The target is a PRC-barrel domain-containing protein from Burkholderia, and the sequence used may represent just one domain of it.

Target sequence: MNAPTEQRLAATEAEIAHIEELSMHLIGGLVKIILTDVADGEVVGIANGLDRTVVGDGLLATVTVTTLDKNRVTLNLLDIEKVESAFLEHRSAFVAAGLLDLSGSSTVH

Its binding site combined a helix running into a glycine-containing strand, where backbone groups were available for hydrogen bonding, with a largely hydrophobic patch formed by another helix and a loop. The binder was a helical minibinder of 66 residues.

Starting binder: SRALRMFLRMAKHLRPVFIEIMGGEPENMEEMMRELEQFREDYLRSGDIYQAAYDFKQRVYRRALQ

Folding the sequences together gives this model.
């Protein structure tokens, strides 16, 4: 159980800037997430939501990603090295899995 | 202003997202500008730049999947 990575807080200006940059790439996207210091550490999925919680003078920032097997994975943004778009490469698989028919049932007004 | 800087920073990210998905043909570029204007209006109305960006990406994905 690697509890420290899920609870690691962003406290420095560099960490907060990194979190902000990642948040822009993550929100609402079908993305490929490259993990820091993990061999073959990629997560591909739809970034459903960001959670940003102030804890003392630090920031806990996490993202929930729905993967192709319909699991939900929660990642600390400090464990993310970079985010790339995965839409063009993976859209067909995610459509087939029923994960990209969001526009067909949207209730956003 | 800070709000203008936040808008421009996110728009700089959203332009290549649109282009990658829809392509950079002239008619798509005009549509991109309309979608970015909608993003601006959503941001100004709600004050929530991440929600406005979320909605932008969903509109673009919907368009590409039609």
């Amino acid at each position: 159980m690697n509890a420290p990575t899920e609870q690691r807080l962003a406290a420095t200006e560099a960490e907060i800037a990194h979190i902000e940059e990642l948040s822009m790439h993550l929100i609402g996207g079908l993305v490929k997430i490259i993990l820091t210091d993990v061999a073959d550490g990629e997560v591909v999925g739809i970034a459903n939501g960001l959670d940003r919680t102030v804890v003392g003078d630090g920031l806990l920032a996490t993202v929930t990603v729905t993967t192709l097997d319909k699991n939900r994975v929660t990642l600390n943004l400090l464990d993310i090295e970079k985010v790339e778009s995965a839409f063009l490469e993976h859209r067909s698989a995610f459509v087939a899995a029923g994960l990209l028919d969001l526009s067909g049932s949207s209730t956003v007004h | 202003s800070r709000a203008l800087r936040m808008f421009l920073r996110m728009a700089k990210h959203l332009r290549p997202v649109f282009i990658e998905i829809m392509g950079g043909e002239p008619e798509n570029m005009e549509e991109m500008m309309r979608e970015l204007e909608q993003f601006r209006e959503d941001y100004l109305r709600s004050g929530d730049i991440y929600q406005a960006a979320y909605d932008f990406k969903q509109r673009v994905y919907r368009r590409a999947l039609q």

All structures and outcomes described here were computed, and none was measured.

In the starting model, the binder's first helix placed R9, M10 and H13 around target M24, and E20 and I21 beside target L88 and F87, respectively. Along its third helix, Y50, Y54, K57 and Q58 followed the target from S23 to G28, while Y61, A64 and L65 gathered around target F87. Each mutant was compared with the baseline, meaning the best design up to that point. All edits refer to binder residues.

Judged against the starting baseline, I21→V, Y61→L and L65→A together were predicted to diminish binding greatly. All three original side chains had touched target F87. Binder Y61 had also hydrogen-bonded to the backbone of target L30, and binder L65 had reached target V95 and L100. The mutant could not be placed reliably on the target. Smaller side chains may have left the hydrophobic patch poorly covered, although no single edit could be blamed.

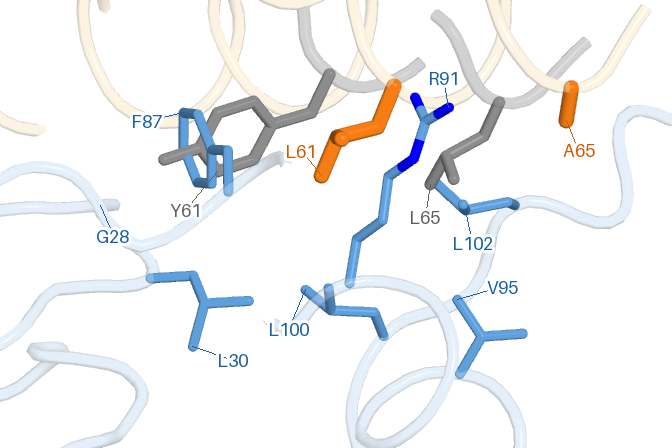
Y61→L and L65→A near target L30, F87, V95 and L100, with old side chains in gray, new ones in orange and target residues in blue. In every panel, a dashed line is a polar contact in that particular model; a bond that most other predictions lack is treated as absent in the text.

Carrying R63→L, the binder was expected to bind far more weakly than the baseline. Binder R63, on the third helix, had made no lasting contact with the target, yet the mutant had no dependable binding pose. The contacts did not explain this result.

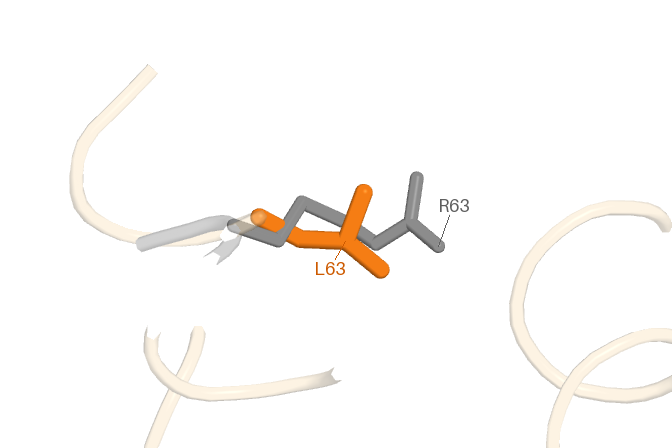
R63→L, with the mutant laid onto the earlier design's pose and no target residue close enough to be drawn.

The binder bearing E20→M was modelled as engaging the target less tightly than the baseline did. The first-helix glutamate had rested against target L88, and methionine kept that contact while adding target S85. Touching more of the target thus brought no benefit, perhaps because this position at the rim was better served by a polar side chain.

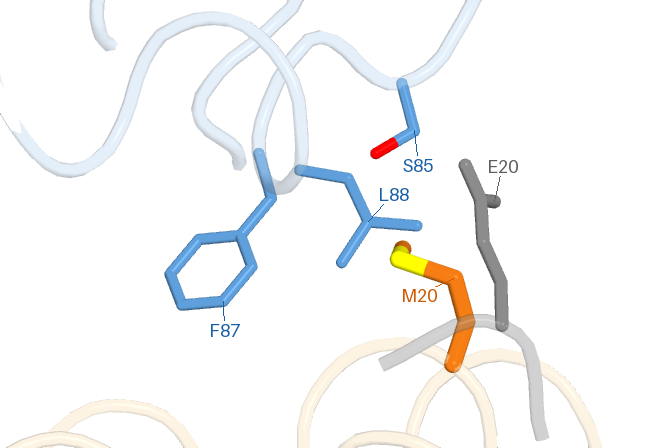
E20→M beside target S85, F87 and L88.

For Y50→K, the computed verdict was strongly destabilizing for binding. The tyrosine, on the third helix, had lain against target S23 and I27, and with lysine no convincing complex emerged. A flexible, charged chain was probably a poor substitute for a broad ring against the target's isoleucine.

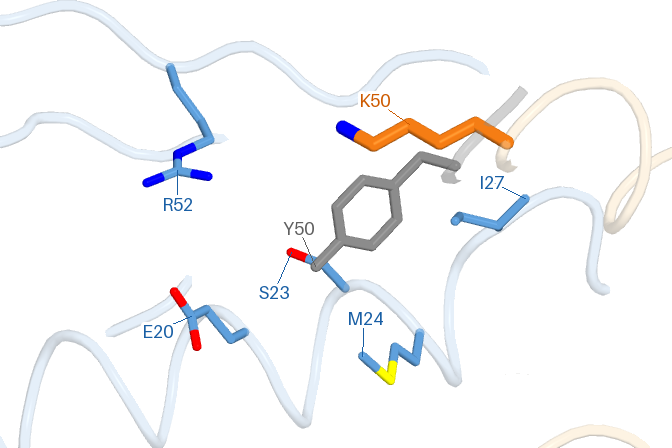
Y50→K among target E20, S23, M24, I27 and R52.

I21→T rendered the binder, by prediction, more potent at binding than the baseline. Both isoleucine and threonine touched target F87 from the first helix, so that contact did not explain the gain. Threonine is branched like isoleucine but smaller and more polar, which may have suited a partly exposed position. The edit was carried forward into the new baseline.

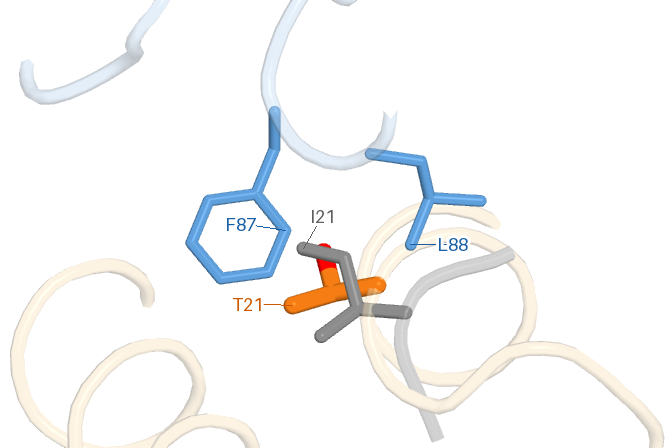
I21→T next to target F87 and L88.

Against this baseline, Y54→Q, Y61→F and R62→H conferred greatly diminished predicted binding. In the baseline, binder Y54 had contacted target I27, G28 and N48, and binder R62 had leaned on target L102. The mutant's position on the target was uncertain. Phenylalanine retained a ring at binder position 61 but lacked the hydroxyl that presumably bonded to the backbone of target L30. That loss could not be separated from the other two changes.

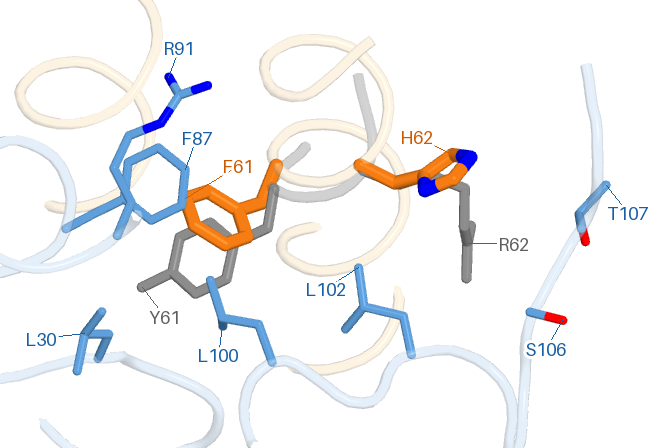
Y61→F and R62→H laid onto the earlier design's pose, near target L30, F87, R91, L100 and L102.

With E20→D, the binder was predicted to bind about as well as the baseline. The glutamate had only grazed target S85 and L88, and the shorter aspartate still brushed the latter. Binder Y54 lost its contact with target N48 at no evident cost. Either acid seemed acceptable at this edge of the interface, and the baseline stayed unchanged.

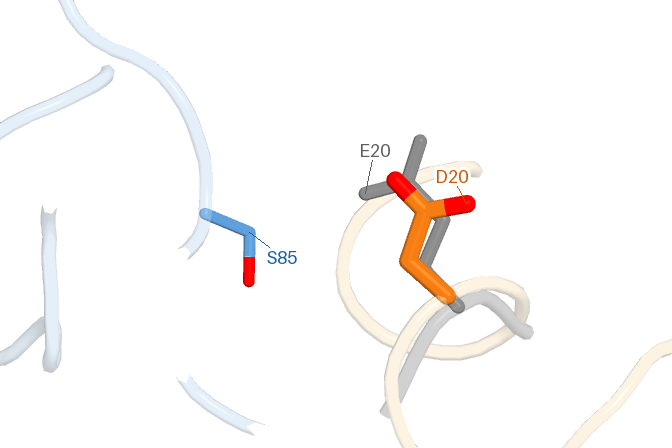
E20→D beside target S85.

The mutant bearing Y50→K, this time alongside binder T21, was computed to engage the target far less tightly than the baseline. Tyrosine had touched target S23, I27 and L50, whereas lysine retained only I27. Elsewhere, the salt bridge between binder R9 and target E21 disappeared. This supported the inference that the ring covered a surface that lysine could not.

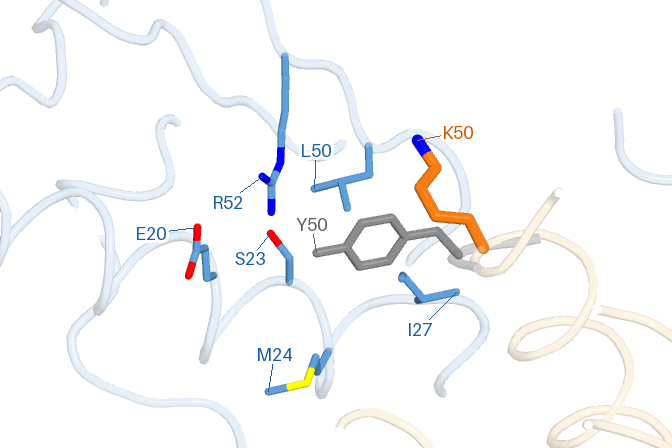
Y50→K among target S23, M24, I27, L50 and R52.

For M10→F, Y61→L and L65→A together, the predicted effect on binding was strongly destabilizing relative to the baseline. Binder M10 had contacted target M24, while binder Y61 and L65 had between them covered target G29, L30, F87, R91, V95 and L100. No trustworthy pose remained. The same pair of third-helix edits had appeared in the first mutant, which cast suspicion on them without clearing M10→F.

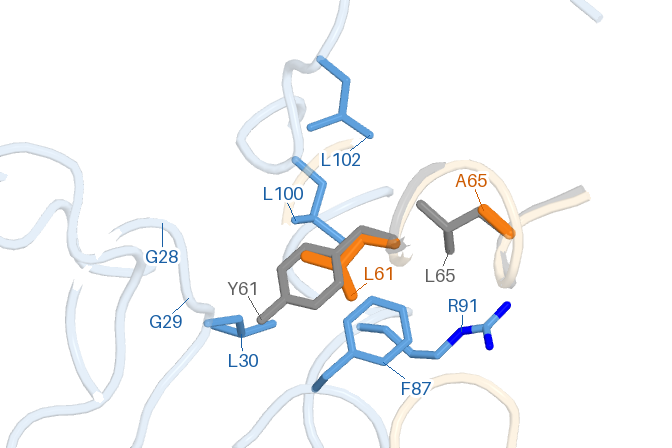
Y61→L and L65→A laid onto the earlier design's pose, near target G29, L30, F87, R91 and L100.

Y50→R rendered the binder, as modelled, less potent at binding than the baseline. Arginine kept the contact with target I27 but gave up target S23 and L50, and it lay against target R52, bringing positive charges close together. Binder Y54 also lost target N48. Reduced packing and charge repulsion could account for both basic substitutions at position 50, with arginine's flat end group perhaps replacing the ring somewhat better than lysine did.

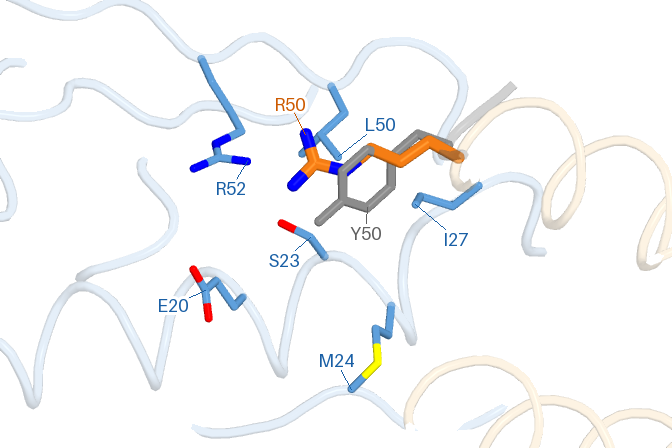
Y50→R among target S23, I27, L50 and R52.

Judged against the baseline, K57→S, Q58→W and R62→Y were predicted to diminish binding sharply. Binder K57 had hydrogen-bonded to the backbone of target M24, H25 and I27, while binder Q58 had skimmed target G28 and binder R62 had met target L102. The mutant could not be positioned with confidence. Lysine's ammonium group suits the carbonyls exposed at the end of a helix, and serine was probably too short to reach them, though the new aromatic residues may also have interfered.

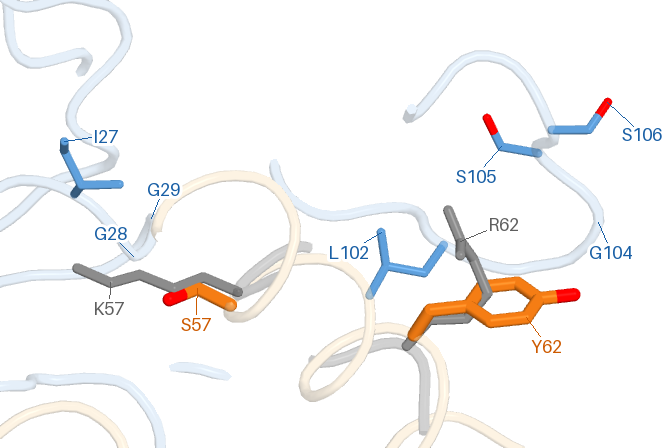
K57→S and R62→Y near target I27, G28, G29 and L102.

Carrying E20→S, Y61→Q and R62→T, the design was expected to be a much weaker binder than the baseline. Binder E20 had been peripheral, but binder Y61 had lain against target G29, L30 and F87, and binder R62 against target L102. No reliable complex was obtained. Loss of the aromatic ring was a plausible cause, but it was not tested alone.

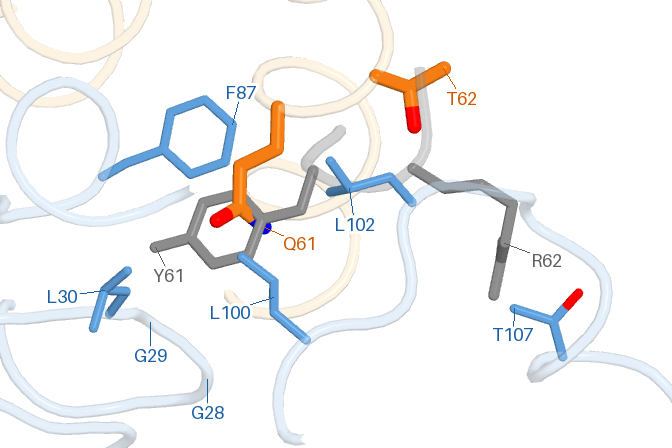
Y61→Q and R62→T near target G29, L30, F87 and L102.

The binder bearing Q58→K was modelled as holding the target less tightly than the baseline did. Glutamine had made only glancing contact with target G28, whereas lysine reached target L102 and hydrogen-bonded to the backbone of target G104. Binder Y61 also gained target L102. However, binder Y50, Y54 and K57 lost their contacts with target L50, N48 and G28, respectively, suggesting that reaching the loop disturbed the seating of the third helix.

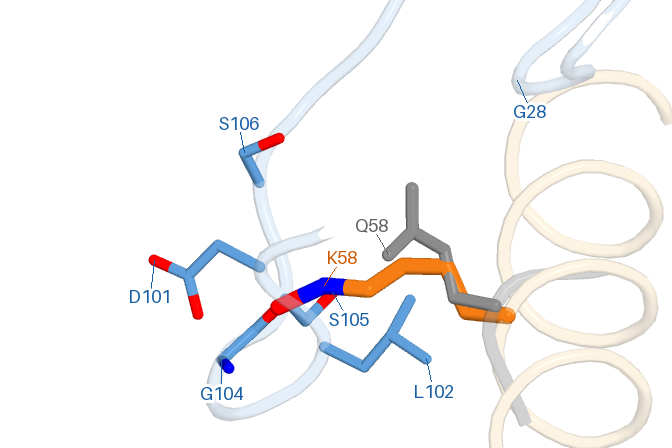
Q58→K near target G28, L102 and G104.

For P16→D, E20→D and L44→K together, the computed verdict was stabilizing for binding. Binder positions 16, in the first helix, and 44, in the second, had no persistent target contact before or after. Binder D20 only brushed target L88, and binder R9 stopped touching target M24, so the contacts did not explain the gain. E20→D alone had been neutral. Removing a proline from a helix or replacing a possibly exposed leucine may have helped the fold, but neither edit was isolated. All three entered the baseline.

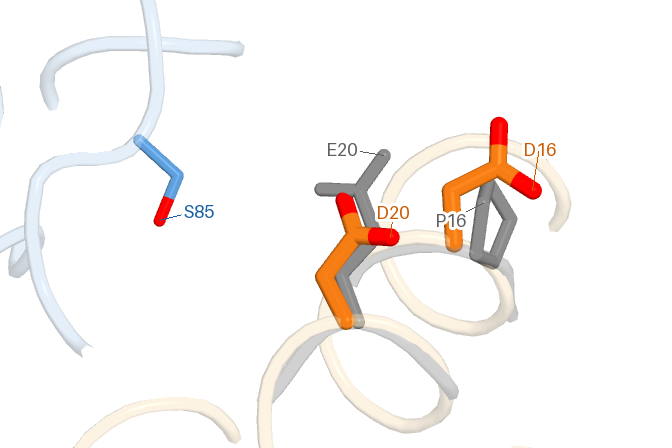
E20→D and P16→D, with target S85.

H13→L, D20→I and R62→T left the binder with far lower predicted potency than the new baseline. Binder H13 had nestled against target M24 and H25 and hydrogen-bonded to the M24 backbone, which a leucine side chain cannot do. The other edits replaced residues beside target L88 and L102. With no dependable pose for the mutant, the contribution of each edit remained unknown.

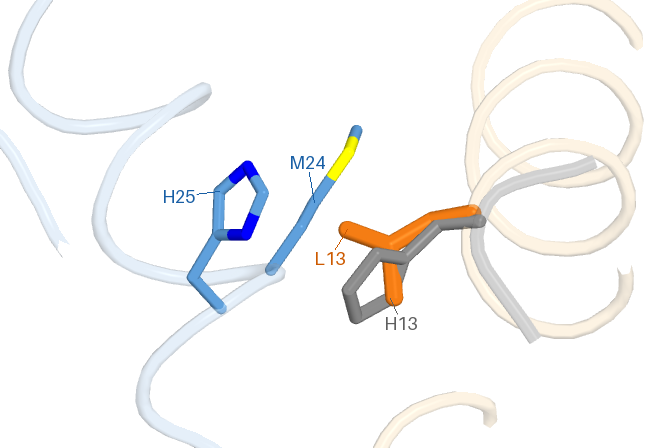
H13→L beside target M24 and H25.

Relative to the baseline, K12→R, R15→S and M32→I conferred essentially no change in predicted binding. These positions in the first and second helices made no sustained contact with the target in either design, which probably accounted for their tolerance. The edits were not kept.

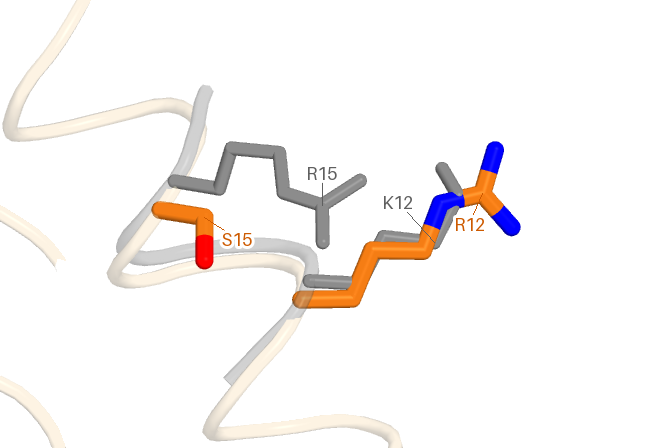
K12→R and R15→S, with no target residue close enough to be drawn.

With D20→E, K57→R and Y61→M, the binder was expected to bind far more weakly than the baseline. Arginine kept the hydrogen bond to the backbone of target H25 but lost those to target M24 and I27, along with the contact at target G28. Methionine still touched target F87 but lost target G29 and L30, including the backbone bond. The restored glutamate merely grazed target S85 and L88. Since swapping the acids had earlier been neutral, the loss probably arose at binder position 57, 61 or both.

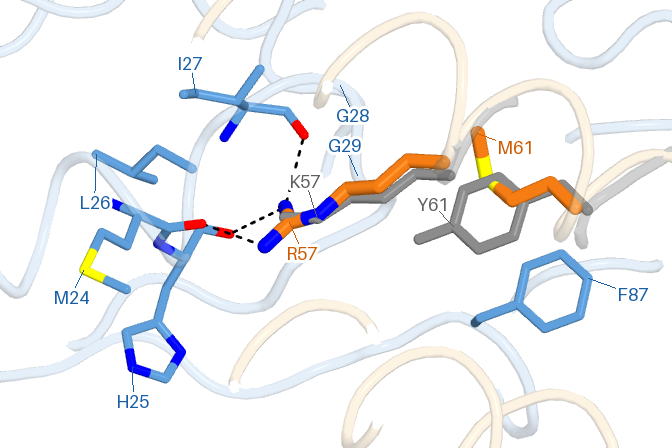
K57→R and Y61→M near target M24, H25, I27, G28, G29 and F87.

The binder bearing K57→H, R62→F and A64→D was predicted to engage the target far less tightly than the baseline did. The edits removed the backbone-bonding lysine, changed the residue next to target L102 and introduced a charge where alanine had met target F87. Any of these could have been costly, and the mutant gave no credible pose to distinguish among them.

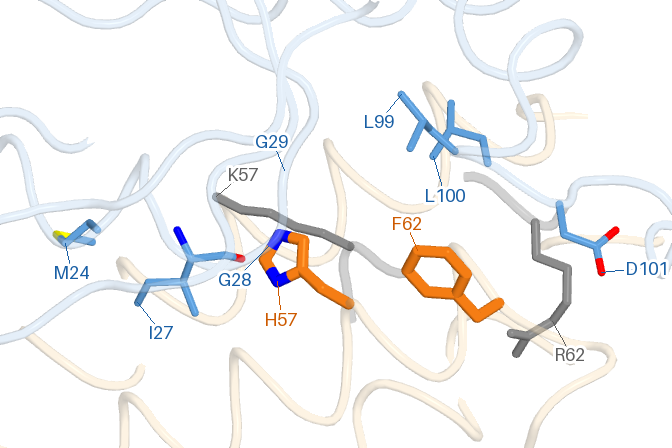
K57→H and R62→F near target M24, I27, G28, G29 and L100.

The best design overall carried P16→D, E20→D, I21→T and L44→K. Its predicted binding was far better than that of the start, and its interface was modelled with confidence.

Final binder: SRALRMFLRMAKHLRDVFIDTMGGEPENMEEMMRELEQFREDYKRSGDIYQAAYDFKQRVYRRALQ

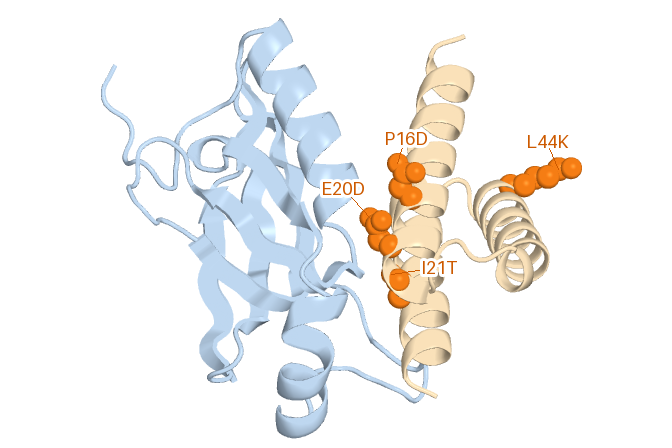
The whole final complex, with the target in pale blue, the binder in pale orange and the side chains that differ from the start as orange spheres.

Overall, the predictions favored an interface carried by the binder's third helix. It had tyrosines at positions 50 and 54 against target I27, a lysine at 57 bonding to the backbone of target M24, H25 and I27, and a glutamine at 58 beside target G28. A tyrosine at 61 both covered target F87 and bonded to the backbone of target L30, while binder R62, A64 and L65 completed the cover over target F87, V95, L100 and L102. On the first helix, binder M10 and H13 held target M24, and binder R2 and R9 formed salt bridges with target E20 and E21, respectively. Of these binder positions, only 50 and 58 were tested singly.

The predictions also favored threonine over isoleucine at binder position 21, an acid at 20, and the combination that included D16 and K44. They disfavored a positive charge at 50, lysine at 58, methionine at 20, leucine at 63, and every combination that replaced binder H13, K57, Y61 or L65. The modelled gains came from edits at the rim and away from the interface, with the central aromatic packing and backbone hydrogen bonds left intact.